User: A tryptophan on a strand sits at the heart of this site on acetone carboxylase from Microbacteriaceae. How does the starting nanobody engage it?

Target sequence: MLGLGLDGPGDVQCSRAGCTASAVSAVNWRNPKIHGLDRVKVWSACAEHVDFLAEFLRARDFPVVVTAAGVTVDRVPEEAR

Starting nanobody: QWQLVESGGGLVQAGGSLRLSCTASGFDAEYYAMAWYRQTAGNEREWVAFIYYEVVIKYAKSVKGRFTISRDNAKNTVYLQMNSLKPEDTAVYYCATEGESGGYSEDFDYWGQGTPVTVSS

This is the structural model for those sequences.
Amino acid sequence: MLGLGLDGPGDVQCSRAGCTASAVSAVNWRNPKIHGLDRVKVWSACAEHVDFLAEFLRARDFPVVVTAAGVTVDRVPEEAR
Amino acid sequence: QWQLVESGGGLVQAGGSLRLSCTASGFDAEYYAMAWYRQTAGNEREWVAFIYYEVVIKYAKSVKGRFTISRDNAKNTVYLQMNSLKPEDTAVYYCATEGESGGYSEDFDYWGQGTPVTVSS
Repeated sequence: MLGLGLDGPGDVQCSRAGCTASAVSAVNWRNPKIHGLDRVKVWSACAEHVDFLAEFLRARDFPVVVTAAGVTVDRVPEEAR
Repeated sequence: QWQLVESGGGLVQAGGSLRLSCTASGFDAEYYAMAWYRQTAGNEREWVAFIYYEVVIKYAKSVKGRFTISRDNAKNTVYLQMNSLKPEDTAVYYCATEGESGGYSEDFDYWGQGTPVTVSS
């Protein structure tokens, strides 16, 4: 057993810079200026940082769907008014 | 035309420090994931660090605690501060950015030509 970190996409650790907590949510998002509806970017988030990461993206008018960690999202539609 | 140009590589003794720069042109790097990779002869490129805006930052385990990625959006530049360098850090260092194939993985479409770093023992 190698005991290595990540070899592929995704990270079970919170994506917030400097955070080492385990992720419990996925922040699924896209930049609509460069990504279509079916392009999904995922940031992993702990309970403390999920709202921060989602609000950071929403302040930039990026669509965001927050799910539990491990839940697959195929599309990120524009948010409802 | 999208272009990435690395600089700051060189020869340094073990325990020393270097700061690499990656200057983007043809696009605003602020909006894209930026990463550093490195490659030794005969091997595939190895991911080193990743930054998305100033709020998502990740490091490979082999460099965590020693390397720091940062960006200066006014200069359209991403940096890699490398401290406590070891001989195994010897490689050509590449800057990369996402494009059409973006995701939460290392699928990067645009690459610089690289800047060599040699760490002597």

Reply: That residue is target Trp43, and the binder's CDR2 surrounds it with Tyr52, Tyr53, Val55 and Val56. Nearby, target Lys41 touches binder Tyr52 and forms a salt bridge with Glu98 in CDR3. Numbering is sequential along each chain, with no antibody scheme. Every structure, gain, loss and neutral effect here is computed rather than measured.

User: What do p.Tyr52Asp and p.Tyr53Phe do in the binder's CDR2?

Reply: Predicted binding is greatly improved, and this mutant becomes the running best. Tyr52 lies against target Trp29, Lys41 and Trp43, whereas Asp52 forms a salt bridge with Lys41 and a hydrogen bond with Trp43. Phe53 keeps the tyrosine's contacts with target Trp43 and Phe56 and adds Trp29 and Phe62. Binder Gly99 and Gly103 also gain backbone hydrogen bonds to target His35 and Asp38, respectively. Charge pairing and fuller aromatic packing both plausibly help.

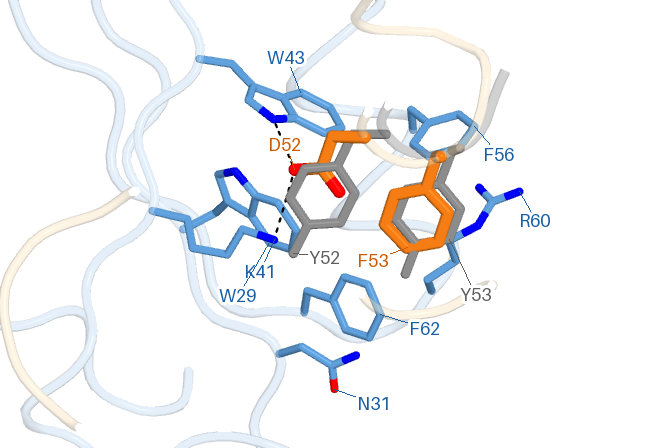
Swaps p.Tyr52Asp and p.Tyr53Phe, with old side chains gray, new ones orange, and target residues including Trp29, Lys41, Trp43 and Phe56 blue. Here and below, any dashes link polar atoms that lie close in one sampled model; a bond that most other predictions lack is treated as absent in the text.

User: Building on that, what about p.Gly102Pro and p.Phe108Met in CDR3?

Reply: Predicted binding is essentially unchanged, so neither swap is kept. Glycine and proline both only graze target Asp38, and neither residue at 108 holds a lasting contact. Binder Gly99 loses its bond to target His35, apparently at little cost.

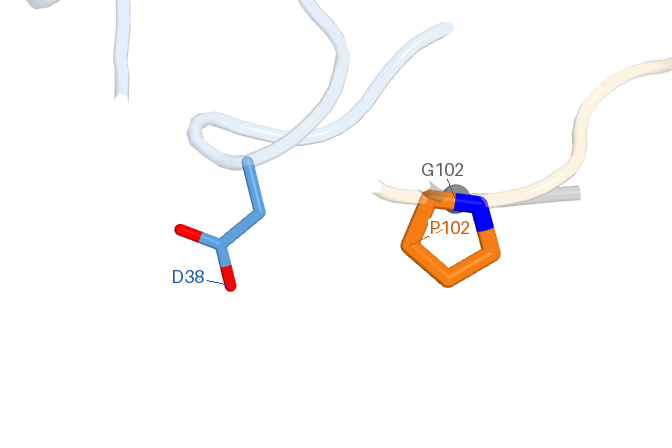
The p.Gly102Pro swap beside target Asp38.

User: How does p.Asp52Leu with p.Gly103Leu fare?

Reply: The predicted effect is strongly negative, and the running best stands. This mutant cannot be placed reliably on the target, so its contacts are unknown. Leucine cannot reproduce the aspartate's polar bonds to target Lys41 and Trp43, and a side chain at 103 may crowd the backbone near target Asp38.

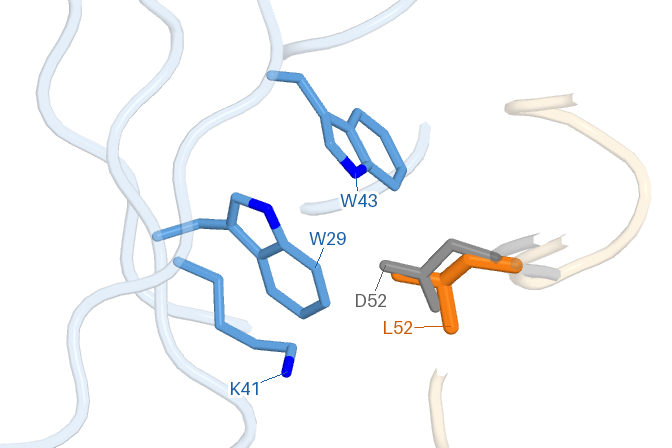
The p.Asp52Leu swap with target Trp29, Lys41 and Trp43.

User: And p.Asp52Glu with p.Glu100Asp?

Reply: The predicted effect is neutral, and neither is carried forward. Glu52 preserves the bonds to target Lys41 and Trp43 and also reaches Trp29, suggesting that either acid fits. In CDR3, residue 100 only brushes target Ile34 and His35, before and after.

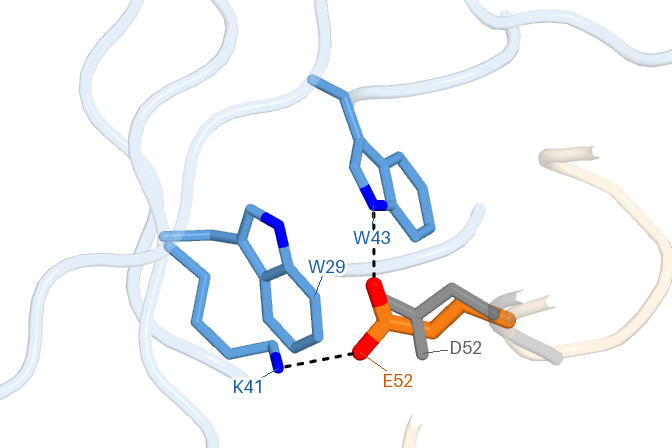
The p.Asp52Glu swap among target Trp29, Lys41 and Trp43.

User: What happens with p.Asp52Ser and p.Phe108Leu?

Reply: Predicted binding is sharply reduced, so the mutant is dropped. Ser52 still touches target Trp43 but loses the hydrogen bond to it and the salt bridge to Lys41. Residue 108 stays out of steady contact, while CDR3 trades a backbone bond to target His35 for one to Arg39. The missing carboxylate is the likeliest cause.

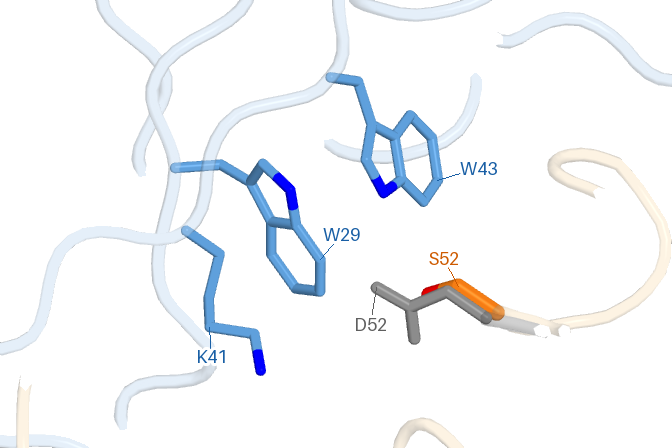
The p.Asp52Ser swap facing target Trp29, Lys41 and Trp43.

User: What about p.Phe53Ile with p.Ser105Leu?

Reply: This pair is predicted to weaken binding greatly and is not kept. Ile53 retains target Trp29, Trp43 and Phe56 but misses Phe62, so a ring probably fills this aromatic patch better. In CDR3, Leu105 gives up the serine's faint contacts, and the backbone bonds from binder Gly99 and Gly103 disappear. Either swap could contribute.

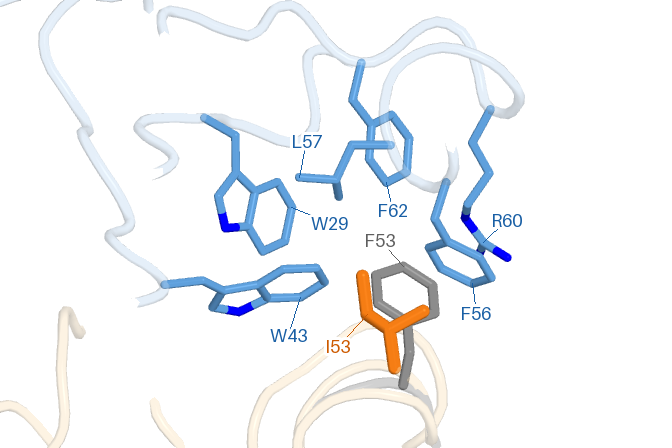
The p.Phe53Ile swap with target Trp29, Trp43, Phe56 and Phe62.

User: And p.Glu100Leu with p.Asp107Glu, both in CDR3?

Reply: Predicted binding is about the same, leaving the running best in place. Leu100 rests against target Ile34, which the glutamate only skims, and Glu107 loses a marginal contact with target Arg39. Binder Phe53 also reaches target Arg60, but the added packing brings no evident net benefit.

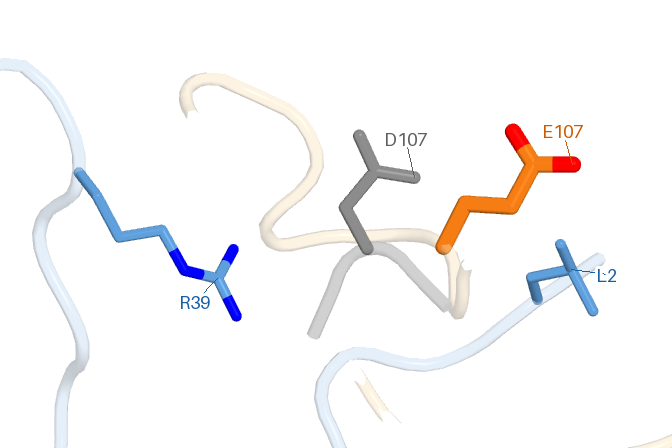
The p.Asp107Glu swap near target Leu2 and Arg39.

User: How do p.Glu54Phe and p.Glu106Tyr compare?

Reply: They are predicted to strengthen binding, and both join Asp52 and Phe53 in the running best. In CDR2, residue 54 merely grazes target Ala17 either way. In CDR3, Glu106 makes only glancing contacts, whereas Tyr106 lies against target Pro9 and Gly10 and hydrogen-bonds to the Val42 backbone. Binder Ser105 also engages target Val42, and binder Lys58 bonds to the backbone of target Asp11. The contacts point to the tyrosine, which offers both a flat ring and a polar group, though neither swap is tested alone.

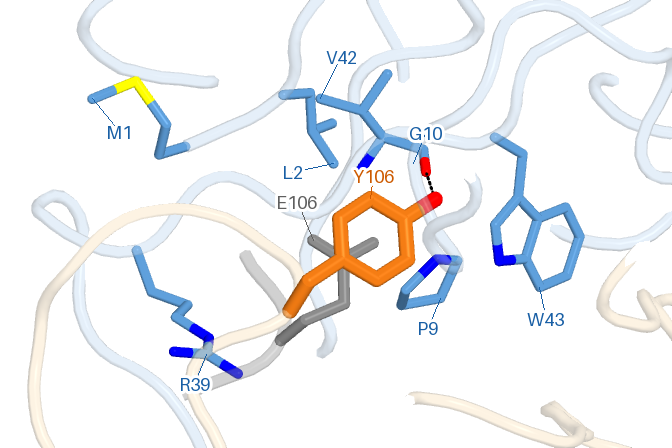
The p.Glu106Tyr swap with target Pro9, Gly10, Arg39 and Val42.

User: From there, what do p.Val55Asn and p.Tyr106Thr do?

Reply: Predicted binding is greatly reduced, and both are discarded. No dependable arrangement of the complex emerges, so only the old contacts offer clues. Val55 sits against target Trp43, Phe52 and Phe56 while pairing its backbone with Ala17. Polar asparagine probably suits that greasy surface poorly, and threonine lacks the reach of Tyr106.

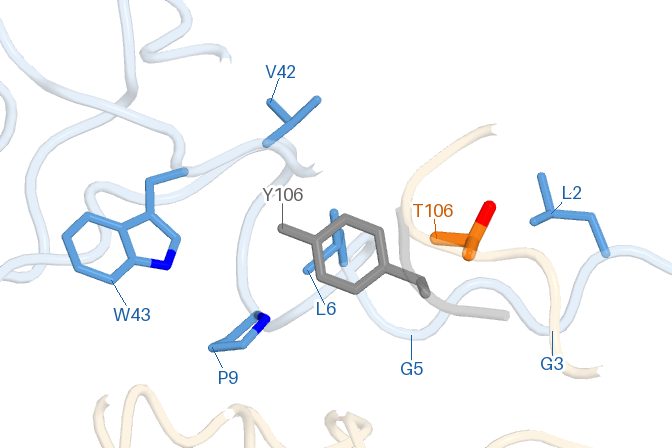
The p.Tyr106Thr swap with target Pro9, Val42 and Trp43.

User: What about p.Asp52Tyr with p.Gly102Gln?

Reply: The predicted effect is large and negative, so the running best holds. Tyr52 touches target Trp29 and Trp43 without the aspartate's salt bridge or hydrogen bond, while residue 102 remains peripheral. Binder Phe53 loses target Trp29, and binder Glu98 and Tyr104 lose their bonds to target Arg39, although Glu100 gains one. This again suggests a preference for an acid at 52.

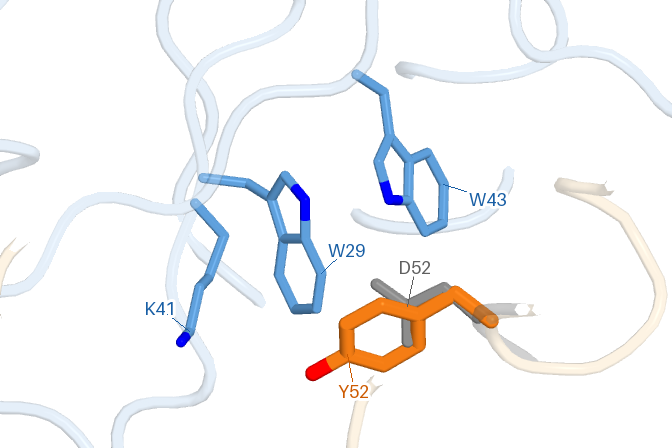
The p.Asp52Tyr swap beside target Trp29, Lys41 and Trp43.

User: And p.Asp52Glu with p.Gly103Ser?

Reply: Predicted binding is reduced, and the mutant is set aside. Glu52 keeps the bonds to target Lys41 and Trp43, but Ser103 loses the glycine's backbone pairing with target Asp38 and Val40. Binder Lys58 also exchanges its bonds to the backbone of target Asp11 and Gln13 for one to Ser15. Since Glu52 is tolerated in the earlier mutant, serine is the likelier culprit, perhaps because the loop needs glycine's flexibility.

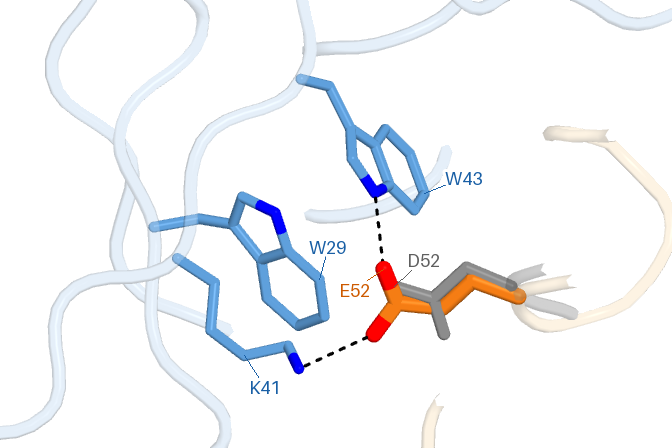
The p.Asp52Glu swap with target Trp29, Lys41 and Trp43.

User: What comes of p.Val56Tyr and p.Tyr106Trp?

Reply: Together they are predicted to weaken binding severely, and neither stays. Tyr56 keeps the valine's contacts with target Ser15 and Trp43 and adds hydrogen bonds to Ser15 and the Ser44 backbone. Trp106, however, loses the tyrosine's hold on target Pro9, Gly10 and Val42, and binder Lys58 and Lys64 release target Gln13. The larger ring may not fit at 106, though Tyr56 could share the blame.

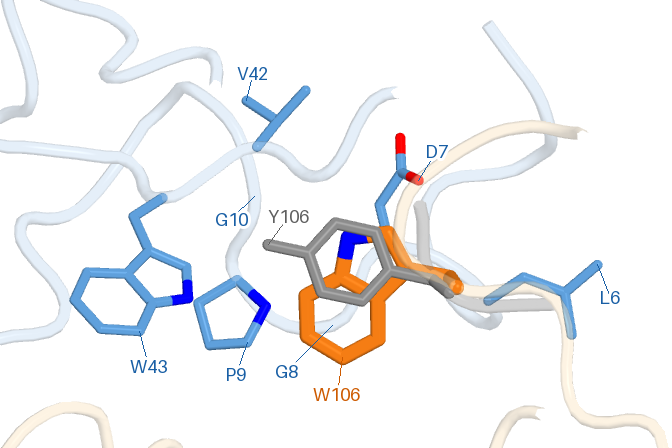
The p.Tyr106Trp swap near target Pro9, Gly10 and Val42.

User: How about p.Glu100Gln with p.Phe108Tyr?

Reply: Predicted binding is effectively unchanged, and the running best remains. Gln100 skims target Ile34 and His35 as the glutamate does, and Tyr108 loses only a faint touch on target Pro9. Both positions appear to lie at the tolerant edge of the interface.

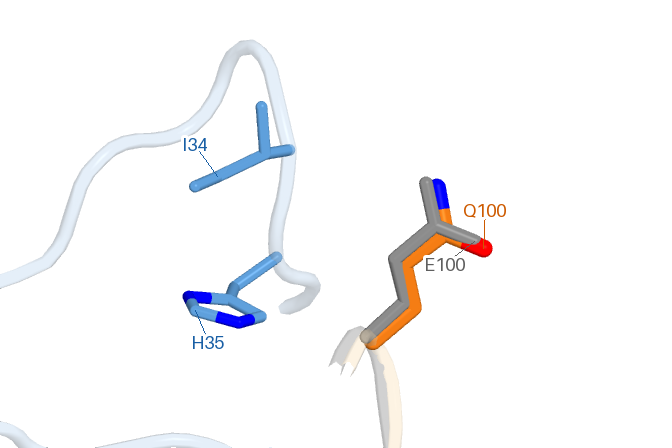
The p.Glu100Gln swap beside target Ile34 and His35.

User: What do p.Phe50Asn and p.Gly103Glu do?

Reply: Their predicted effect is negative, so they are not adopted. In CDR2, Asn50 still meets target Pro9, as the phenylalanine does. Glu103 loses the backbone bonds to target Asp38 and Val40, while its neighbours Tyr104 and Ser105 lose a bond to target Arg39 and packing against Val42, respectively. That fits a need for glycine at 103, without ruling out a cost from Asn50.

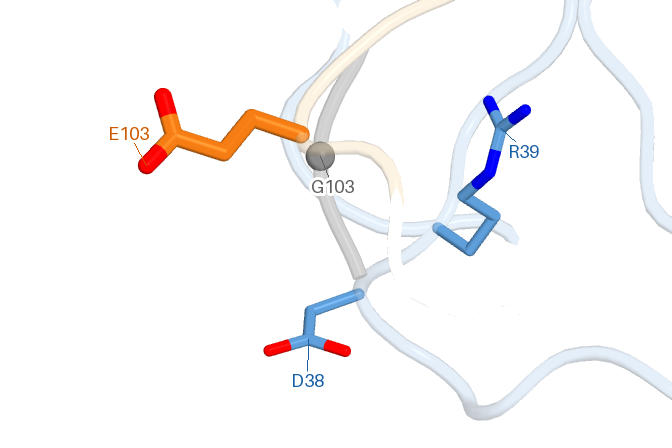
The p.Gly103Glu swap near target Asp38 and Arg39.

User: And p.Tyr106Val with p.Phe108Thr?

Reply: This mutant is predicted to weaken binding and is passed over. The binder shifts: Val106 meets target Leu4 in place of Pro9, Gly10 and Val42, and Thr108 has no stable partner. Framework Trp47 also comes away from target Asp7, Gly8 and Pro9. Tyr106 may therefore help seat this target loop against the binder.

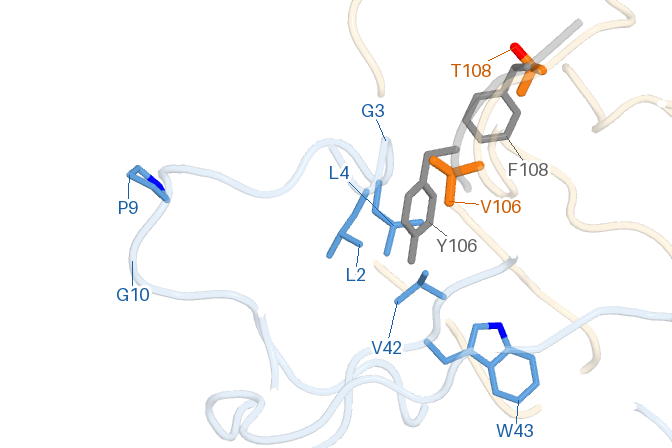
Swaps p.Tyr106Val and p.Phe108Thr with target Leu4, Pro9, Gly10 and Val42.

User: What about p.Phe50Leu with p.Asp107Glu?

Reply: The predicted effect is roughly neutral, and neither swap is retained. Leu50 maintains the contact with target Pro9, so a ring seems dispensable there. Glu107 loses a slight touch on target Arg39, and binder Glu98 loses its packing against target Lys41, without evident penalty.

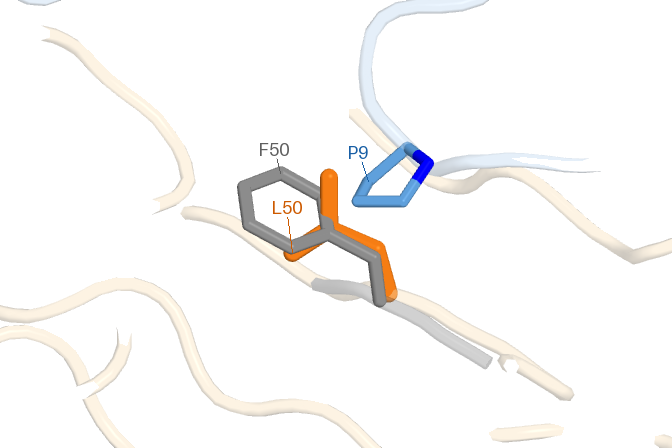
The p.Phe50Leu swap against target Pro9.

User: Which design ranks highest overall?

Reply: The one carrying p.Tyr52Asp, p.Tyr53Phe, p.Glu54Phe and p.Glu106Tyr. Its predicted binding is greatly improved over the start, and its interface is modelled with moderate confidence.

Its sequence: QWQLVESGGGLVQAGGSLRLSCTASGFDAEYYAMAWYRQTAGNEREWVAFIDFFVVIKYAKSVKGRFTISRDNAKNTVYLQMNSLKPEDTAVYYCATEGESGGYSYDFDYWGQGTPVTVSS

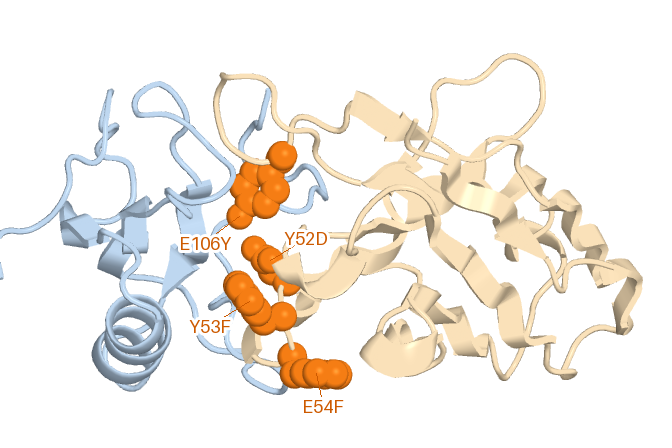
The whole complex, with the target pale blue, the binder pale orange and side chains that differ from the start as orange spheres.

User: So what does this target want from a binder?

Reply: In CDR2, the predictions favor an acid at 52 to pair with target Lys41 and Trp43, and phenylalanine at 53 for the aromatic patch of Trp29, Trp43, Phe56 and Phe62. Compact, hydrophobic valines at 55 and 56 complete the packing around target Trp43. In CDR3, they favor glycine at 103 for backbone pairing with target Asp38 and Val40, and tyrosine at 106 to span Pro9, Gly10 and Val42.

Binder positions 100, 102, 107 and 108 look tolerant, leucine can serve at 50, and Phe54 has no clear role of its own. The predictions argue against removing the charge at 52 or the ring at 53, a polar residue at 55, any side chain at 103, and threonine, valine or tryptophan at 106. Because the swaps come in pairs, each preference remains an inference, best supported at 52, 103 and 106.